Q: What is the target, and what does the starting design look like?

A: The target is a bacterial nucleotidyltransferase domain-containing protein, and the binder is a 72-residue minibinder. Every structure and binding effect discussed here is computed, not measured.

Target: MVQALVDVADPEQVILFGSRGRGDQRETSDVDLIVVESQPFRPGRSRHEEILRLMAALRPFGVPTDVLVYSSDEVEYWRSSINHVLARALREGKVLYERAE

Starting binder: MSRAEKRRLLRALIRELRRVAEKLLGSEYFEEDLARVTRSMIRYGVEDVGIAREEVEEAIREAVKSIRAARQ

In silico complex, binder last:
């Protein structure tokens, strides 16, 4: 699962969040993932097309997933927010992958 | 963020939805992927941009209705 995301997106980080990131999941809980990518989202680079591309890569694993995509600049922007999903994931989540360097 | 800037960003989000929907035409996962994208767009519009949820949901609902009509 994580390796499929790494192969497709070459992300900086993959973070498990939500109930599975906190450790209070039920058997039927979604796998909630944040994928952090180097390149900013600007005109010509659609965030939501990227989400679809990653969900397609995860589809063969047959588990319910929810994938969010943010750039590293956006991680820095939202990191100190109290309630933004990125800030919560950085506090409560589990880093499943982090690129060396 | 100003009201005018939020409206501009909402229009951009709807344009993005239409581009994404074009890529989904002919996909056997059309409804599944469209539902996931619109859920993500609502969250983005409300939480990242700060647009009223009702406004984002209404705009997305109208666009989806149009997209489905065109798919037929």
């Amino acid at each position: 699962m994580v390796q499929a995301l790494v192969d497709v997106a070459d992300p900086e980080q993959v973070i498990l969040f939500g109930s599975r990131g906190r450790g209070d999941q039920r058997e039927t809980s979604d796998v909630d993932l944040i994928v952090v990518e180097s390149q900013p989202f600007r005109p010509g680079r659609s965030r939501h097309e990227e989400i679809l591309r990653l969900m397609a890569a995860l589809r063969p694993f047959g588990v319910p997933t929810d994938v969010l995509v943010y750039s590293s600049d956006e991680v820095e922007y939202w990191r100190s927010s109290i309630n933004h999903v990125l800030a919560r994931a950085l506090r409560e989540g589990k880093v499943l992958y982090e690129r060396a360097e | 963020m100003s009201r005018a800037e939020k409206r501009r960003l909402l229009r951009a989000l709807i344009r993005e939805l239409r581009r994404v929907a074009e890529k989904l035409l002919g996909s056997e996962y059309f409804e599944e992927d469209l539902a996931r994208v619109t859920r993500s767009m609502i969250r983005y519009g409300v939480e990242d941009v700060g647009i009223a949820r009702e406004e984002v949901e209404e705009a997305i609902r109208e666009a989806v209705k149009s997209i489905r009509a065109a798919r037929q």

The binder's first helix lies against target Ser46 to Leu52. Its second runs past target His48, Met55, Arg59 and Asp66 to reach Tyr70, Trp78 and His84.

Q: Binder Glu16, in the first helix, hydrogen-bonds to target Ser46 and His48 and to the backbone of Arg47 and His48. What does Glu16 to Tyr do to the strength of the complex?

A: It is predicted to weaken it greatly, and no reliable bound arrangement emerges. A carboxylate can accept several hydrogen bonds at the start of a target helix, which an aromatic ring probably cannot reproduce.

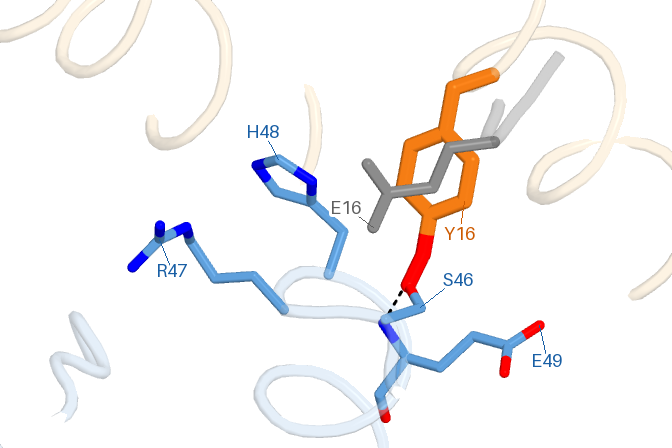
Glu16 to Tyr beside target Ser46, Arg47, His48 and Glu49, with the old side chain gray, the new one orange and target residues blue. Dashes in these pictures mark polar contacts in a single prediction; some don't hold up in repeat predictions, and the text doesn't count them.

Q: Binder Asp48, in the second helix, hydrogen-bonds to target Tyr70 and His84 and rests against Trp78. What happens to binding with Asp48 to Tyr?

A: It likely goes down. The tyrosine lies against Trp78 but makes neither hydrogen bond, suggesting that aromatic contact is poor compensation.

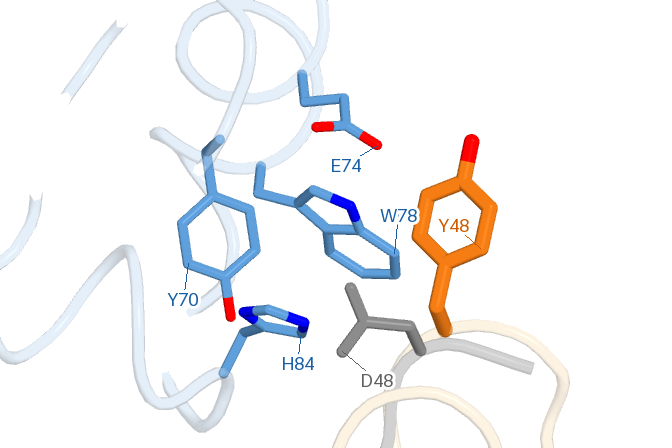
Asp48 to Tyr with target Tyr70, Glu74, Trp78 and His84.

Q: Binder Glu47 only grazes target Trp78, His84 and Val85. How would you characterise Glu47 to His together with Asp48 to Glu?

A: Unfavourable: predicted binding suffers, and the model cannot place the binder with confidence. Glutamate may be too long for the aspartate's hydrogen bonds, but either mutation could be responsible.

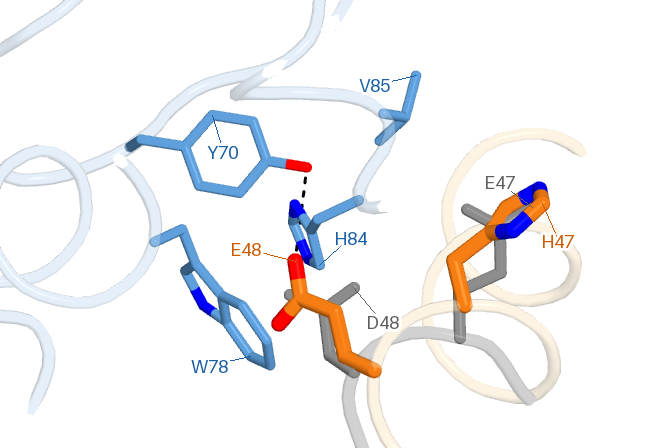
Glu47 to His and Asp48 to Glu with target Tyr70, Trp78, His84 and Val85.

Q: Would Asp48 to Gly alone, removing the side chain that meets target Tyr70 and His84, improve on the working design?

A: No, it is a predicted setback. Glycine hardly reaches Trp78 and His84, and some distant contacts with target Arg47 and His48 go too. The aspartate may help seat the whole binder.

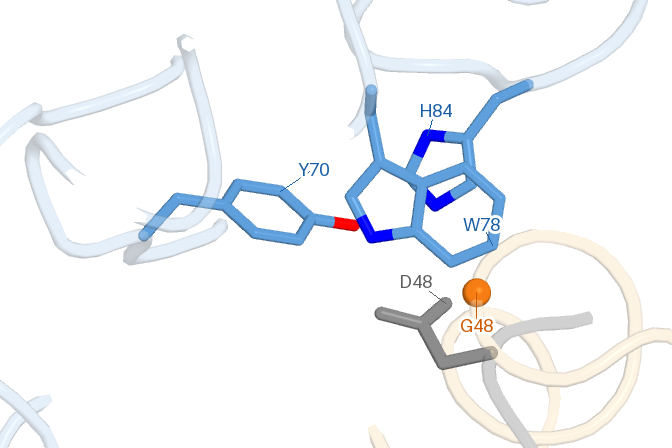
Asp48 to Gly with target Tyr70, Trp78 and His84.

Q: Binder Met41, in the second helix, leans on target His48. Can Met41 to His out-bind the working design?

A: No, it roughly ties in the prediction. Histidine keeps that contact. Salt bridges form to target Arg59 and Arg88, but binder Glu16 loses hydrogen bonds and binder Asp48 nears the like-charged target Glu74, so the changes may cancel.

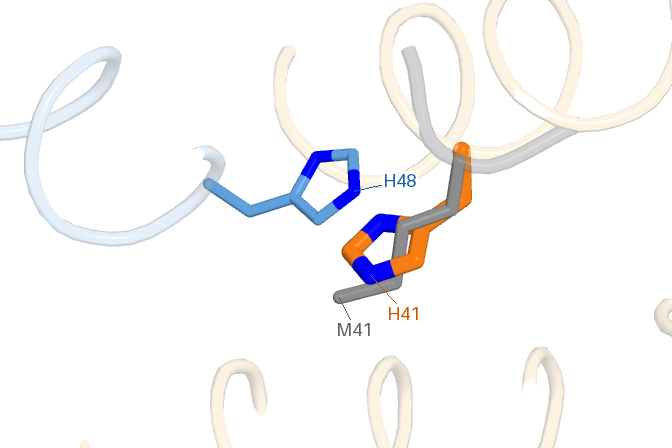
Met41 to His beside target His48.

Q: Binder Tyr29, in the loop between the first two helices, lies against target Arg59. What does Tyr29 to Leu do to the complex?

A: Nothing notable to its computed strength. Leucine still meets Arg59, so a ring seems unnecessary, although binder Val20 and Val37 slip off target Leu52.

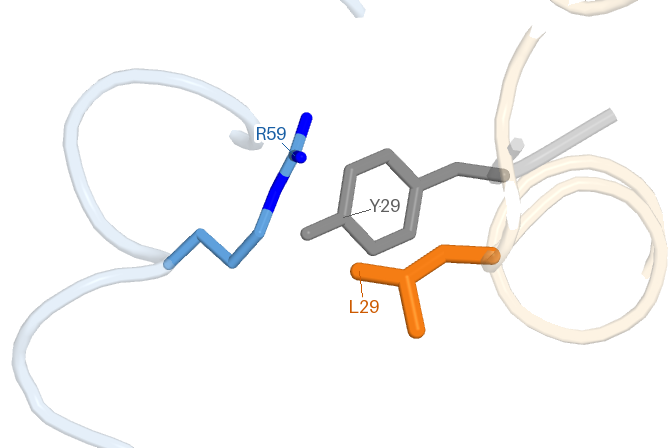
Tyr29 to Leu beside target Arg59.

Q: And what happens to binding when that contact is offered a larger ring, with Tyr29 to Trp?

A: It likely stays put. Tryptophan also rests on target Arg59, apparently gaining nothing from its size. The working design is still the starting sequence.

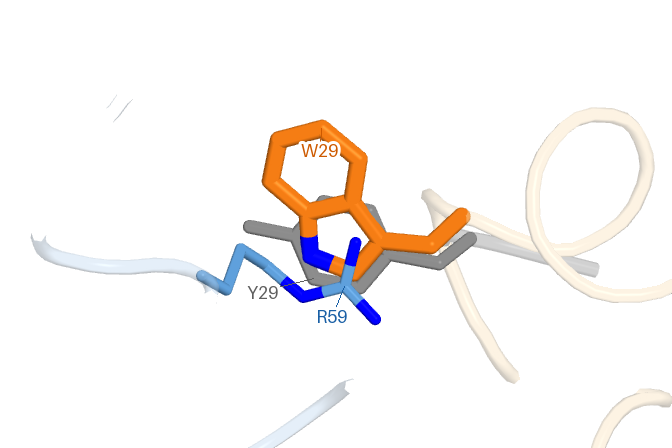
Tyr29 to Trp beside target Arg59.

Q: Binder Glu28, in the loop, has no steady target contact, and Glu32, in the second helix, just brushes target Arg59. What is the effect of Glu28 to Pro with Glu32 to Thr?

A: Favourable: predicted binding improves, and both join the working design. Neither new residue steadily touches the target, while binder Lys23 replaces Val20 and Val37 against target Leu52. Proline might stiffen the loop, but the two mutations' contributions cannot be separated.

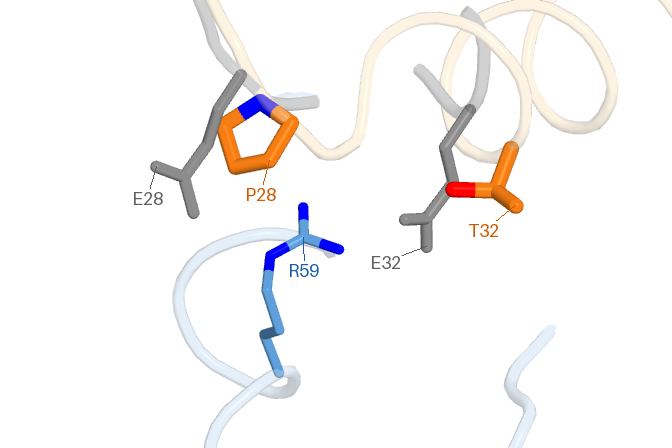
Glu28 to Pro and Glu32 to Thr near target Arg59.

Q: Binder Arg19, in the first helix, forms a salt bridge with target Glu49 in this design. Would Arg19 to Gln be an improvement?

A: No, the prediction is a setback. Glutamine scarcely reaches Glu49, and binder Lys23 leaves target Leu52. Losing the charge pair is the likely cost.

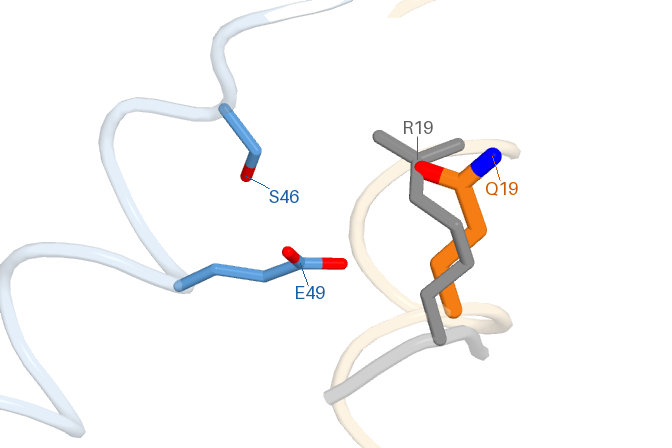
Arg19 to Gln with target Ser46 and Glu49.

Q: Back at binder Tyr29, which lies on target Arg59, can Tyr29 to Glu out-bind the working design?

A: No, it is expected to fall short. Glutamate forms no salt bridge and hardly touches Arg59, and contacts with target His48 and His84 are lost elsewhere. Since Tyr, Leu and Trp fare alike, nonpolar bulk seems more useful here than opposite charge.

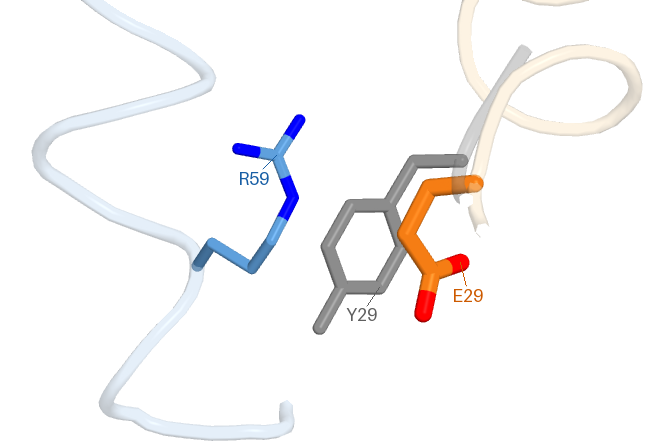
Tyr29 to Glu beside target Arg59.

Q: Binder Val49, in the second helix, makes no lasting contact with the target. What does Val49 to Leu do to the strength of the complex?

A: It strengthens it in the model and is carried forward. Leucine makes no lasting contact either, so the interface does not explain the gain. It may suit the helix better than β-branched valine.

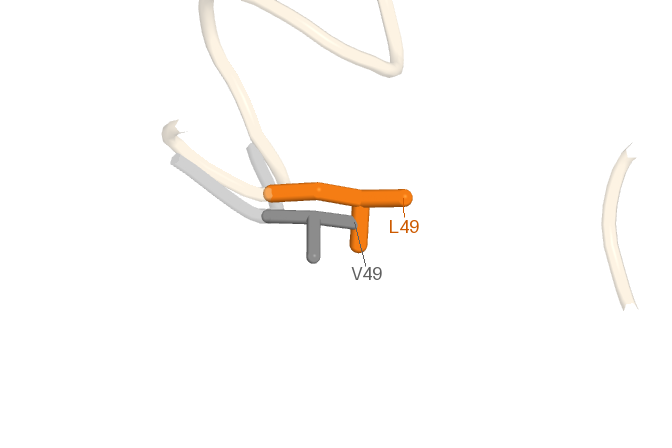
Val49 to Leu, with no target residue close enough to be drawn.

Q: Binder Ser40, in the second helix, hydrogen-bonded to target His48 at the start but now only skims His48, Ile51 and Leu68. What happens to binding with Ser40 to Leu?

A: It likely goes up, and Leu40 enters the working design. It presses against target Asp66, with which binder Arg36 gains a salt bridge. Binder Lys23 loses its bridge to target Glu49, and binder Arg43 leaves target Leu68 and Val85. Leucine plausibly fills space that serine left empty.

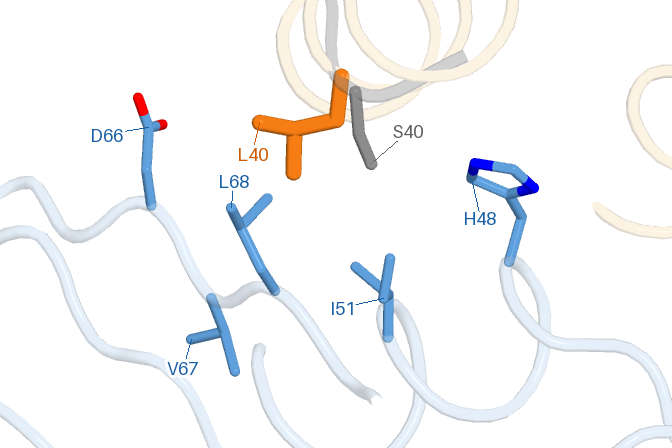
Ser40 to Leu with target His48, Ile51, Asp66, Val67 and Leu68.

Q: Binder Leu13, in the first helix, lightly touches target His48, and binder Glu47 grazes target Trp78, His84 and Val85. How would you characterise Leu13 to Lys with Glu47 to Gly?

A: Strongly unfavourable: predicted binding suffers badly, despite a few added contacts elsewhere. The lysine sits near the like-charged target Arg47, while glycine remains at the fringe and could loosen its helix. Either or both may be to blame.

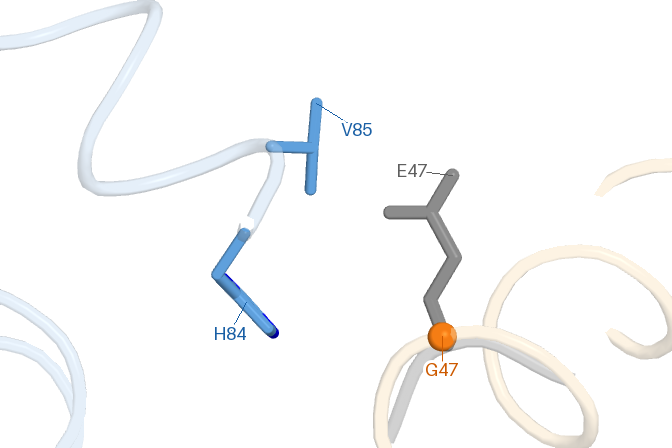
Glu47 to Gly with target His84 and Val85.

Q: Binder Arg19 pairs with target Glu49, and binder Val20 sits against target His48 and Glu49. Would Arg19 to Ile with Val20 to Ser improve matters?

A: No, that is a large predicted setback. Isoleucine touches Glu49 without a salt bridge, and serine makes only glancing contacts. Binder Lys23 regains its bridge to Glu49, but that apparently cannot offset losing both charge and nonpolar packing.

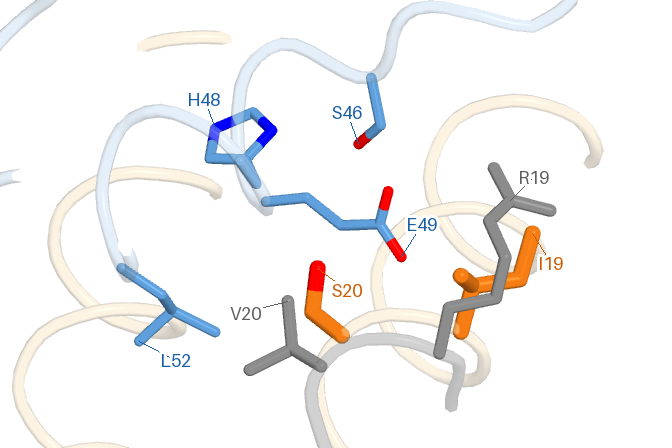
Arg19 to Ile and Val20 to Ser with target Ser46, His48, Glu49 and Leu52.

Q: Binder Leu40 rests on target Asp66. Can Leu40 to Phe out-bind the working design?

A: No, it falls far short in the prediction. The ring touches more of the target, meeting Ile51, Asp66, Val67 and Leu68, so lost contact is not the explanation. It may be too bulky to sit there comfortably.

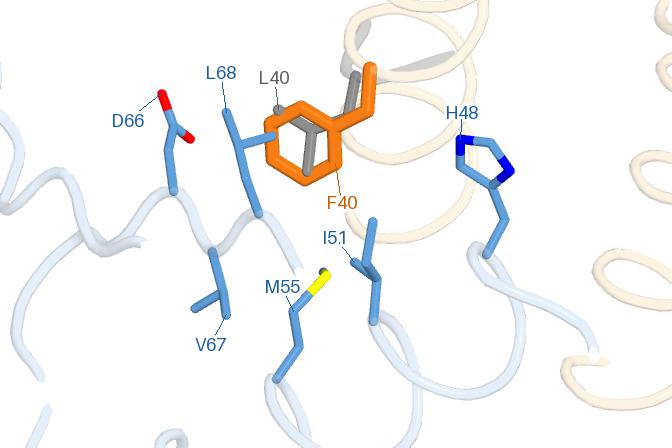
Leu40 to Phe with target His48, Ile51, Met55, Asp66, Val67 and Leu68.

Q: What does Leu40 to Ile, at that same spot beside target Asp66, do to the complex?

A: Nothing notable to predicted binding, so leucine stays. Isoleucine settles against target Ile51 and Leu68 instead. Taken together, the mutants suggest that a medium aliphatic side chain fits best.

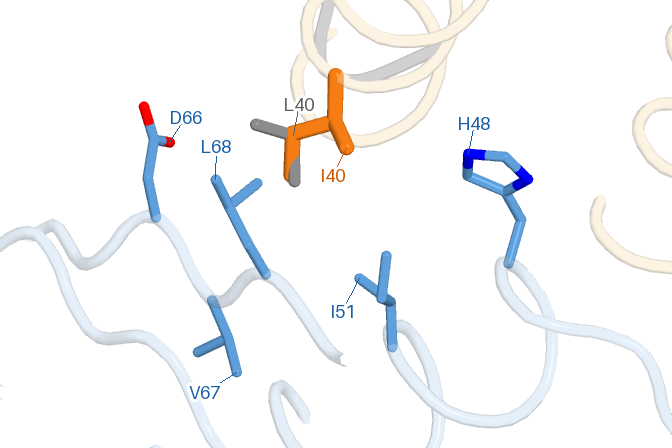
Leu40 to Ile with target His48, Ile51, Asp66, Val67 and Leu68.

Q: What happens to binding if binder Arg19, the partner of target Glu49, has its charge reversed by Arg19 to Glu?

A: It likely drops sharply. Glutamate holds no steady target contact, and the second helix loses contacts with target His48 and Met55. Repulsion from Glu49 would explain why this looks costlier than neutral glutamine.

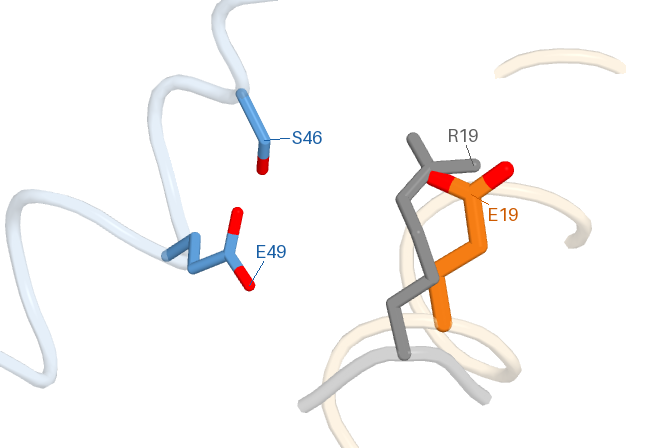
Arg19 to Glu with target Ser46 and Glu49.

Q: Binder Glu16 still hydrogen-bonds along target Ser46 to His48. What is the effect of Glu16 to His?

A: Very unfavourable for computed binding. Histidine touches Ser46 but keeps none of those hydrogen bonds. As with tyrosine, a polar ring seems unable to stand in for the carboxylate.

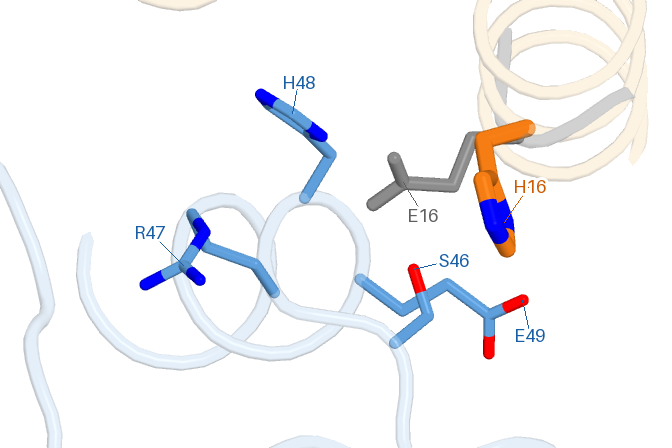
Glu16 to His with target Ser46, Arg47, His48 and Glu49.

Q: Binder Val20 lies against target His48 and Glu49. Would Val20 to Pro improve on the working design?

A: No, the model shows a major setback. Proline touches target Glu49 and Leu52, but binder Glu16 loses its hydrogen bond to the target Arg47 backbone and binder Lys23 leaves Glu49. Proline probably distorts the helix that positions them.

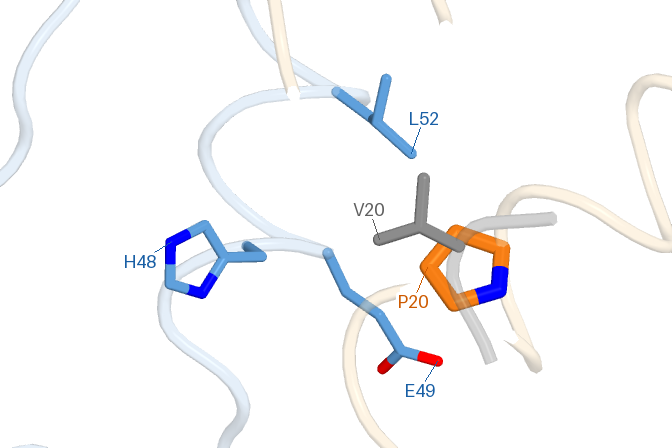
Val20 to Pro with target His48, Glu49 and Leu52.

Q: Which design is best overall?

A: The one carrying Glu28 to Pro, Glu32 to Thr, Ser40 to Leu and Val49 to Leu. It is predicted to bind far better than the start, with a confidently modelled interface.

Final binder: MSRAEKRRLLRALIRELRRVAEKLLGSPYFETDLARVTRLMIRYGVEDLGIAREEVEEAIREAVKSIRAARQ

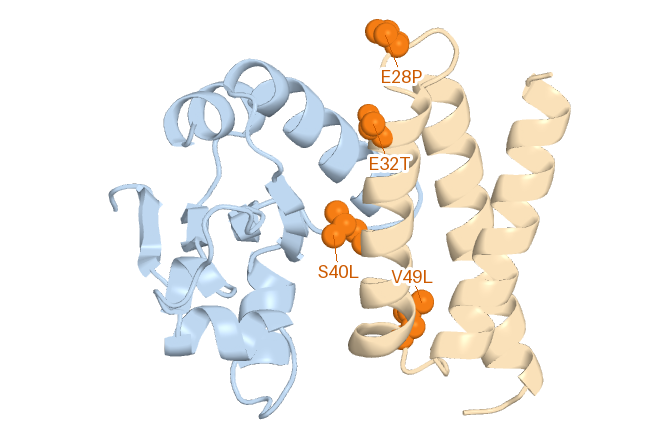
The whole final complex, with the target pale blue, the binder pale orange and side chains that differ from the start as orange spheres.

Q: What does this target want from a binder?

A: The predictions favor three polar anchors: binder Glu16 at target Ser46 to His48, binder Arg19 against target Glu49, and a short Asp48 bonding to target Tyr70 and His84. Binder Asp33 also pairs with target Arg59, and binder Arg36 and Arg39 with target Asp66, though no mutant tests these.

Between the anchors, they favor Leu or Ile at binder position 40, an intact helix at Val20, and a sizeable uncharged side chain at 29. Pro28 with Thr32, and Leu49, are favored without steady target contact. They disfavor rings at 16, 40 and 48, glycine at 48, loss of positive charge at 19, proline at 20 and glutamate at 29.